The target was a bacterial hemerythrin.

Target sequence: MKTEFFPWKEEYSVKVKEIDDQHKVLIKLLNKLYDAFMKKEHSTIIGDIIQELTDYASYHFGTEEKYFKRFNYKESEKHLSEHKIFTEKVNEFKKEYEKNKSALTFTIINFLRDWLKNHILISDKKYSDFFAQNGIK

Starting binder sequence: NKRDREAIIDAAEDLQIEIFRAETPAQVTRRYRAAIREIRRLLRKYSGSPENVELLRMILRKVLEAFRRHRAEVAAAQ

A model of the two together, with the target as the first chain:
Amino acid sequence: MKTEFFPWKEEYSVKVKEIDDQHKVLIKLLNKLYDAFMKKEHSTIIGDIIQELTDYASYHFGTEEKYFKRFNYKESEKHLSEHKIFTEKVNEFKKEYEKNKSALTFTIINFLRDWLKNHILISDKKYSDFFAQNGIK
Amino acid sequence: NKRDREAIIDAAEDLQIEIFRAETPAQVTRRYRAAIREIRRLLRKYSGSPENVELLRMILRKVLEAFRRHRAEVAAAQ
């Protein structure tokens, strides 16, 4: 049966529509990257998708950081450090990809899947009740 | 040279894609074993080129990573 590389599941919801929608976009971009590799798309197309995913992740992080600051979320420092680690690691992968293209593509894909799944299921879940208590929908 | 490096990278793509197309743990294992046989063949073919041997050893690590992760993923999906 054909399924997406990383399908959305209801358990991923943080009960905030704006955040859930952004998580769905990140998941969609990850699946787009996987499909492009499986089709052996040209390296410029692969690189463009990696950049699009990185740009959207930064946008998503900005949304979370805005709410953390607005409502003084007490675990914001730890959460922001996870965002920084992601950004640094993806930049390292982008640099390595330019040198060793296809040999590194699945490493990047597996990292992004694992990080995103862990981030959604653990880190973002921690703020779910806090955001709801402050009226974020 | 550049032609040899491109051929090695193209083969590496095909090997990884075949692993990720597998739908059962048994299929993943069979495709991994086939990938190892091909990498060993390429190591013999390019044994006179330290640069290509280094690239092939890196590809071997990536194929092993693909095998371990995808086998676990398809097993969990069953």
């Amino acid at each position: 049966m054909k399924t997406e590389f990383f399908p959305w599941k209801e358990e991923y919801s943080v009960k905030v529509k704006e955040i859930d929608d952004q998580h769905k976009v990140l998941i969609k971009l990850l699946n787009k990257l996987y499909d492009a590799f499986m089709k052996k798309e040209h390296s410029t197309i692969i690189g463009d998708i990696i950049q699009e995913l990185t740009d959207y992740a930064s946008y998503h992080f900005g949304t979370e950081e805005k709410y953390f600051k607005r409502f003084n979320y007490k675990e914001s420092e730890k959460h922001l450090s996870e965002h920084k680690i992601f950004t640094e690691k993806v930049n390292e992968f982008k640099k390595e990809y330019e040198k060793n293209k296809s040999a590194l593509t699945f490493t990047i894909i597996n990292f992004l899947r694992d990080w995103l799944k862990n981030h959604i299921l653990i880190s973002d879940k921690k703020y779910s009740d806090f955001f709801a208590q402050n009226g974020i929908k | 040279n550049k032609r040899d490096r491109e051929a090695i990278i193209d083969a590496a793509e095909d090997l990884q894609i075949e692993i990720f197309r597998a739908e059962t743990p048994a299929q993943v294992t069979r495709r991994y074993r086939a990938a190892i046989r091909e990498i060993r063949r390429l190591l013999r073919k390019y044994s006179g080129s330290p640069e290509n041997v280094e690239l092939l050893r890196m590809i071997l690590r990536k194929v092993l990573e693909a095998f371990r992760r995808h086998r676990a993923e398809v097993a969990a999906a069953q």

All structures and changes in binding described here were predicted by computation, and none was measured.

The first step introduced K62N in helix 3 of the binder, and the mutant was predicted to bind more tightly than the starting design. Lys62 had formed a hydrogen bond with target Thr107. Asn62 kept that bond and also bonded to the backbone of target Ala103, suggesting that a short amide suited this polar site better than a long, flexible lysine. The mutant became the incumbent, the best design so far and the basis for further mutations.

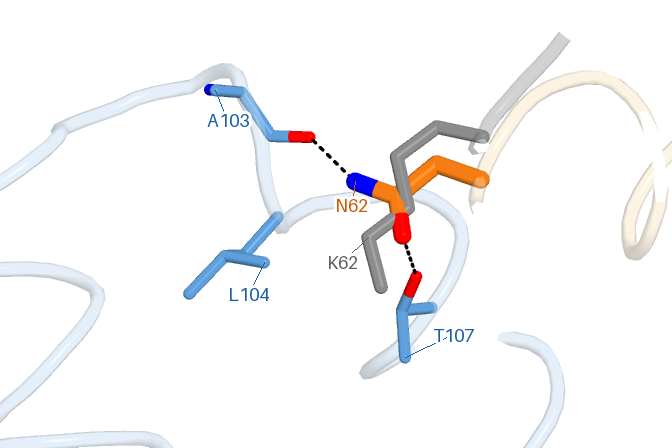
K62N is shown with the old side chain in gray, the new one in orange, and target Ala103, Leu104 and Thr107 in blue. The close-ups each come from a single predicted structure, whose polar contacts are dashed; the discussion ignores those that don't recur across predictions.

A7R, in helix 1, left the modelled interaction essentially unchanged. Neither alanine nor arginine made a lasting contact with the target, so the added charge apparently had no partner there. The incumbent was retained.

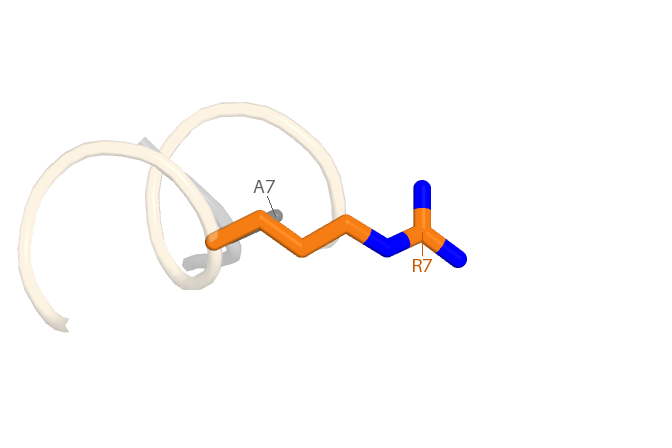
A7R is shown, with no target residue near enough to be drawn.

With E13D, also in helix 1, predicted binding stayed about the same. Glu13 had rested against target Phe37, Lys40 and Ser102, forming a salt bridge with the lysine and a hydrogen bond with the serine. The shorter aspartate only grazed Phe37, Lys40 and Ala103, implying that the polar bonds had contributed little net benefit. The mutation was set aside.

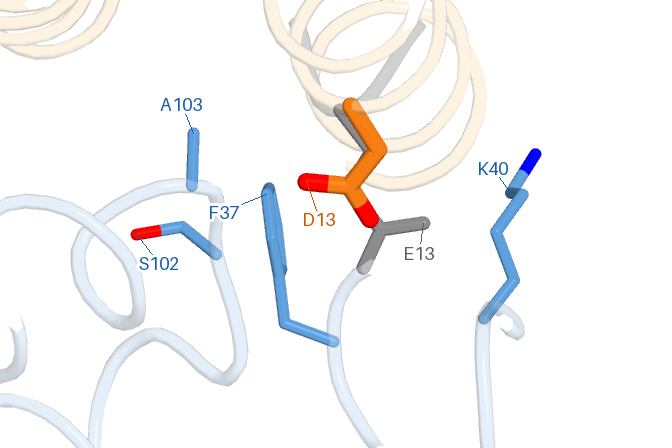
E13D is shown with target Phe37, Lys40, Ser102 and Ala103.

E13T was likewise level with the incumbent by the score and was not kept. Threonine lay against target Phe37 and Lys40 but formed neither of the glutamate's polar bonds. A negative charge at this position therefore seemed dispensable.

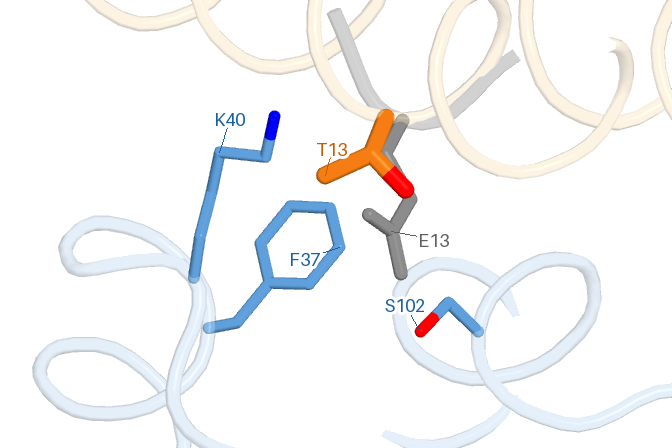
E13T is shown with target Phe37, Lys40 and Ser102.

Combining A7R and E13D made no appreciable difference to predicted binding. Arg7 again found no stable partner, while Asp13 formed a hydrogen bond with target Ser102 but lacked the salt bridge to Lys40. The pair behaved as each mutation had alone, and the incumbent stood.

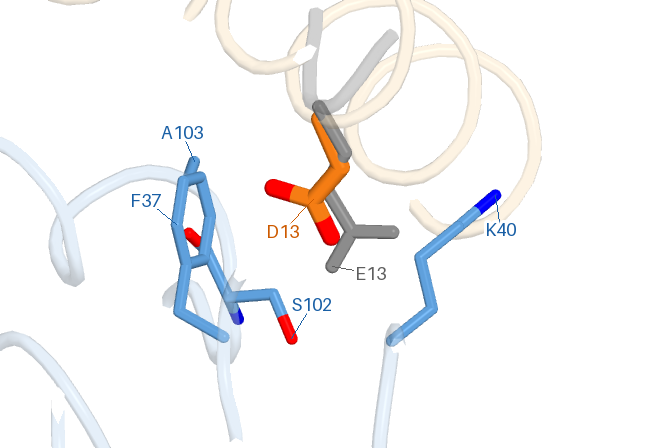
E13D from the double mutant is shown with target Phe37, Lys40, Ser102 and Ala103.

The next step paired E13D with V28K in helix 2, and the modelled interaction became much stronger. Asp13 kept only the packing against target Phe37. Val28 had made no consistent contact, and Lys28 lay near target Arg113, a pairing of like charges that did not explain the gain. Elsewhere, binder Gln16 and Phe20 gained contact with target Phe37, and binder Ile19 with target Phe106. Binder Asn62 lost its backbone bond to target Ala103, and binder Arg69 its packing against target Asn110.

Closer packing of helix 1 against the target's aromatic rings may have been responsible. Since E13D alone had been neutral, the gain appeared to require V28K, although that mutation was never tested without its partner. Both were carried forward in the new incumbent.

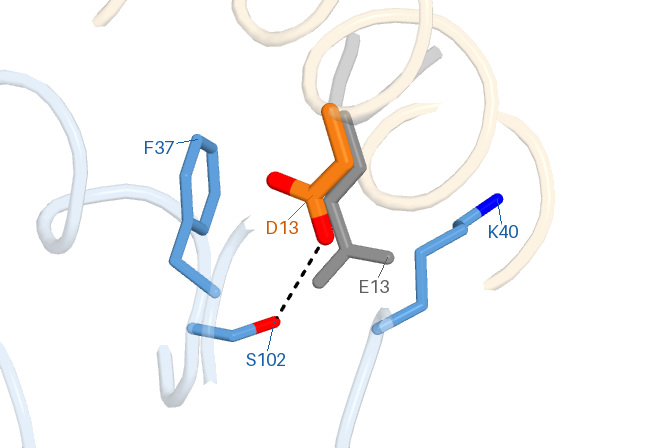
E13D, made together with V28K, is shown with target Phe37, Lys40 and Ser102.

Q16T, in helix 1, produced a design comparable to this incumbent by the score, and it was not adopted. Gln16 had touched both Phe37 and Phe106 of the target, whereas the shorter threonine reached only Phe106. The contact between this position and Phe37 thus appeared expendable.

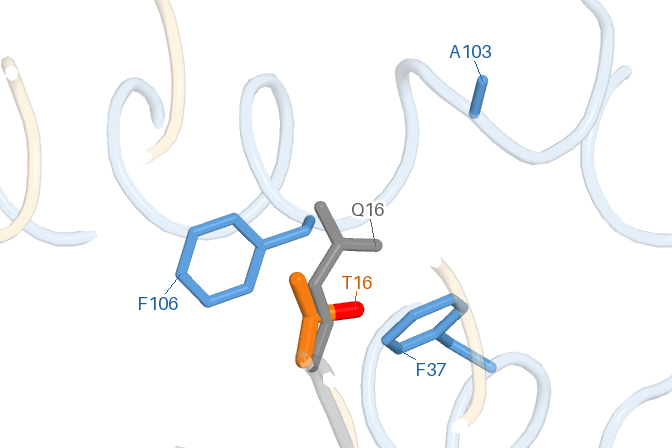
Q16T is shown with target Phe37, Ala103 and Phe106.

The I17L mutant was predicted to bind more weakly and was discarded. Ile17, in helix 1, had nestled against target Phe37, Met38 and Lys40. Leucine retained only Met38, and neighbouring binder Gln16 lost its contact with Phe37. Because the two side chains are equal in size and similarly hydrophobic, the loss probably reflected shape, with the β-branched isoleucine fitting this surface better.

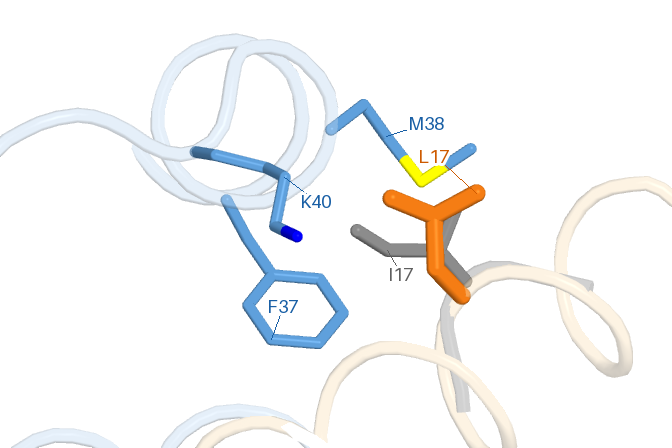
I17L is shown with target Phe37, Met38 and Lys40.

R21I in helix 1 and R69H in helix 3 together weakened the modelled interaction, and neither was kept. Arg21 had lain against target Met38, presumably through the nonpolar part of its long side chain, while isoleucine merely brushed Tyr34 and Met38. Binder position 69 made only marginal contact with target Asp114 both before and after. Reduced packing against Met38 was a plausible cause, but the two effects could not be separated.

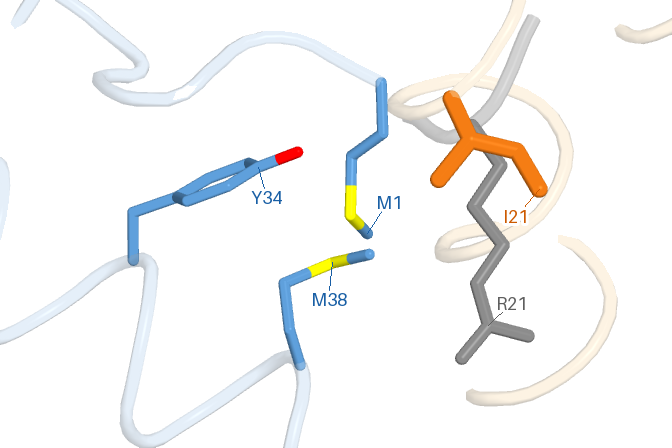
R21I is shown with target Met1, Tyr34 and Met38.

A step combining R21A with Y32R in helix 2 was inferior by the score. Ala21 scarcely reached target Met38, and Arg32 did not reproduce the packing of Tyr32 against target Phe106. The binder also shifted on the target, and its Ile19 and Phe20 lost contact with Phe106.

In the new position, binder Arg5 exchanged its hydrogen bond to target Asn100 for packing and gained a salt bridge with target Glu96, while binder Ile9 met target Leu104. These additions apparently did not make up for the lost hydrophobic contacts, though neither mutation could be blamed individually. The incumbent remained.

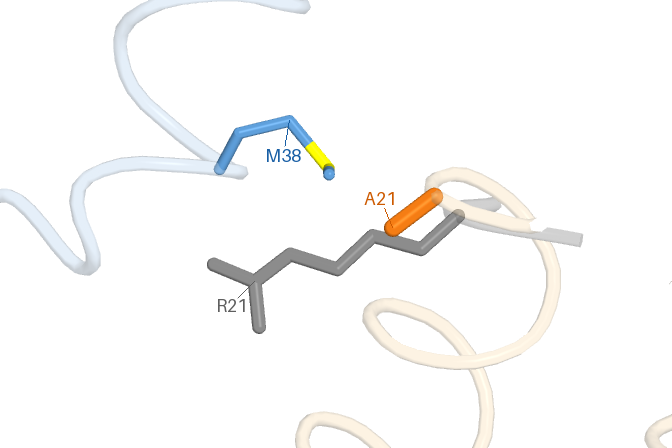
R21A is shown with target Met38.

R5H in helix 1 with A66S in helix 3 had little effect on predicted binding. His5 only skimmed target Asn100, to which Arg5 had been hydrogen bonded. Ser66 traded the alanine's contact with target Phe106 for a hydrogen bond to Asn110, and binder Asn62 lost its bond to target Thr107. The changes may have offset one another or may each have been minor, and the pair was dropped.

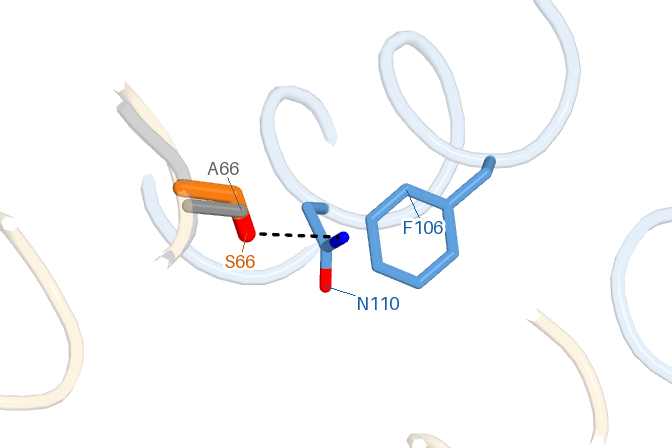
A66S is shown with target Phe106 and Asn110.

After I59L, in helix 3, the modelled interaction was about as strong as before. Both side chains sat against target Ala103, so this small nonpolar contact seemed indifferent to branching, unlike the site around binder Ile17. The incumbent kept its isoleucine.

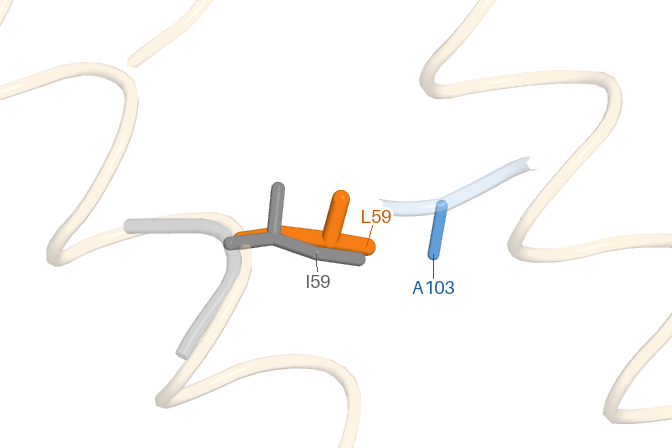
I59L is shown with target Ala103.

L55I, one turn earlier in the same helix, also left the score effectively unchanged and was not retained. Isoleucine made fuller contact with target Asn100 and Ala103, which leucine had only grazed, and binder Lys28 no longer lay near target Arg113. Neither the added packing nor the separation of like charges brought an evident advantage.

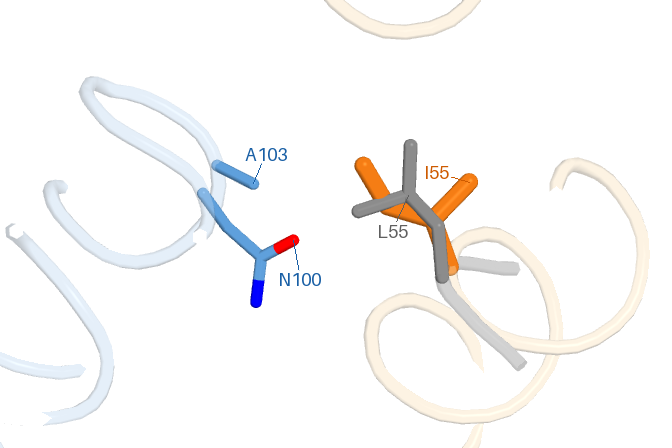
L55I is shown with target Asn100 and Ala103.

The design carrying I19W in helix 1 and M58I in helix 3 was predicted to bind far more weakly and was rejected. Trp19 still contacted target Phe106, as Ile19 had, but binder Tyr32 lost its hold on that ring, and binder Lys28 was no longer close to target Arg113. Met58 had packed against target Asn100 and Leu104, whereas Ile58 made only glancing contact with these and Glu96. Crowding by the tryptophan, the shorter reach of the isoleucine, or both could have caused the decline.

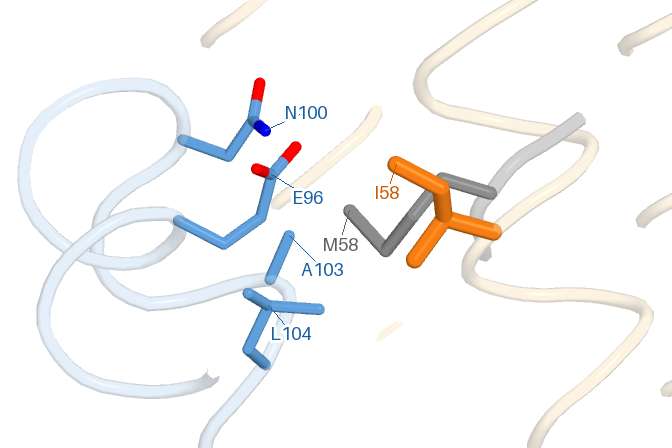
M58I is shown with target Glu96, Asn100, Ala103 and Leu104.

I9L in helix 1 together with V63Y in helix 3 made the modelled interaction much weaker, so the incumbent was kept. Ile9 had rested on target Ala103, while Leu9 only brushed Ser102. Tyr63 pressed against target Phe106, which Val63 had hardly reached, but binder Ile19, Tyr32 and Ala66 all lost contact with that residue. The bulky tyrosine may have displaced these contacts, although a contribution from I9L could not be excluded.

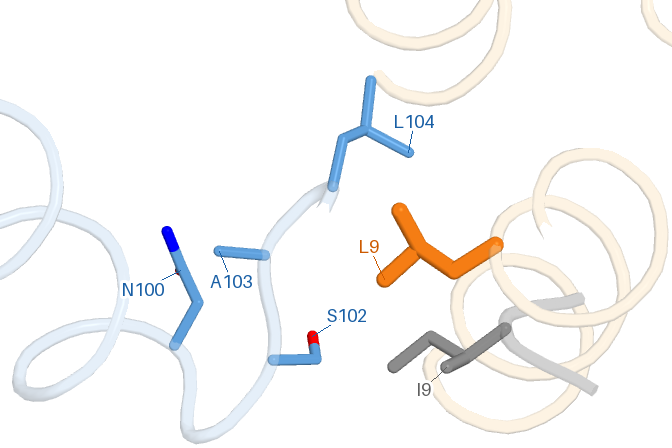
I9L is shown with target Asn100, Ser102, Ala103 and Leu104.

F20M, in helix 1, was markedly inferior by the score and was not adopted. Phe20 had occupied a largely hydrophobic site formed by target Phe5, Tyr34, Phe37, Met38, Phe106, Ile109 and Asn110. Methionine kept the contacts with Tyr34, Phe37, Met38 and Phe106 but lost the rest. A broad, rigid ring probably filled this site in a way that a slender, flexible chain could not.

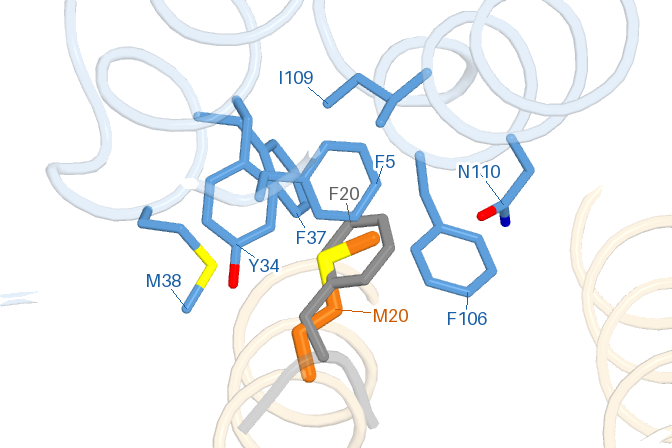
F20M is shown with target Phe5, Tyr34, Phe37, Met38, Phe106, Ile109 and Asn110.

The best design overall carried E13D, V28K and K62N. It was predicted to bind much more tightly than the starting design, and its interface was modelled with confidence.

Final binder sequence: NKRDREAIIDAADDLQIEIFRAETPAQKTRRYRAAIREIRRLLRKYSGSPENVELLRMILRNVLEAFRRHRAEVAAAQ

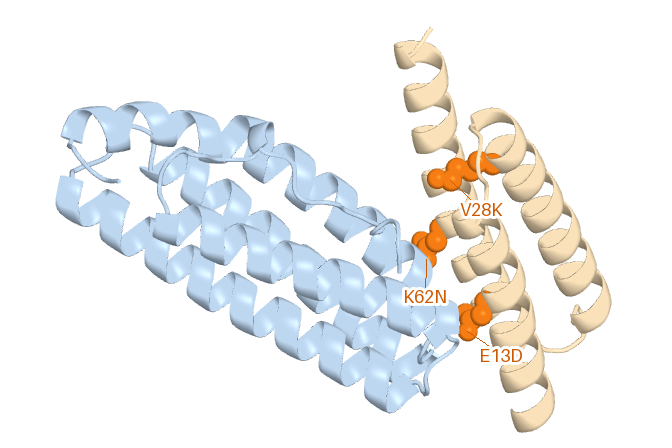
The final complex is shown with the target in pale blue, the binder in pale orange, and the side chains that differ from the start as orange spheres.

Overall, the predictions favored a close fit to the hydrophobic surface around target Phe37, Met38 and Phe106. Single mutations supported an aromatic phenylalanine at binder position 20, a β-branched isoleucine at 17 and a short polar asparagine at 62, facing target Thr107. Lysine at 28, in the company of Asp13, was also favored, though its own contact did not show why. Paired mutations suggested, less firmly, keeping Ile9, Ile19, Tyr32 and a small residue at 63, along with the long side chains of Arg21 and Met58. Binder Asp10 and Asp14 formed salt bridges with target Lys40 in both the starting and final designs, but their importance was not tested.

Binder positions 7, 13, 16, 55 and 59 tolerated the substitutions tried, as did 5 and 66 when changed together. The predictions argued against shrinking Phe20, altering the branching of Ile17 and, more tentatively, adding bulky rings at 19 or 63. Every step in which binder Tyr32 lost contact with target Phe106 weakened predicted binding, so the favored designs left the packing around that ring intact.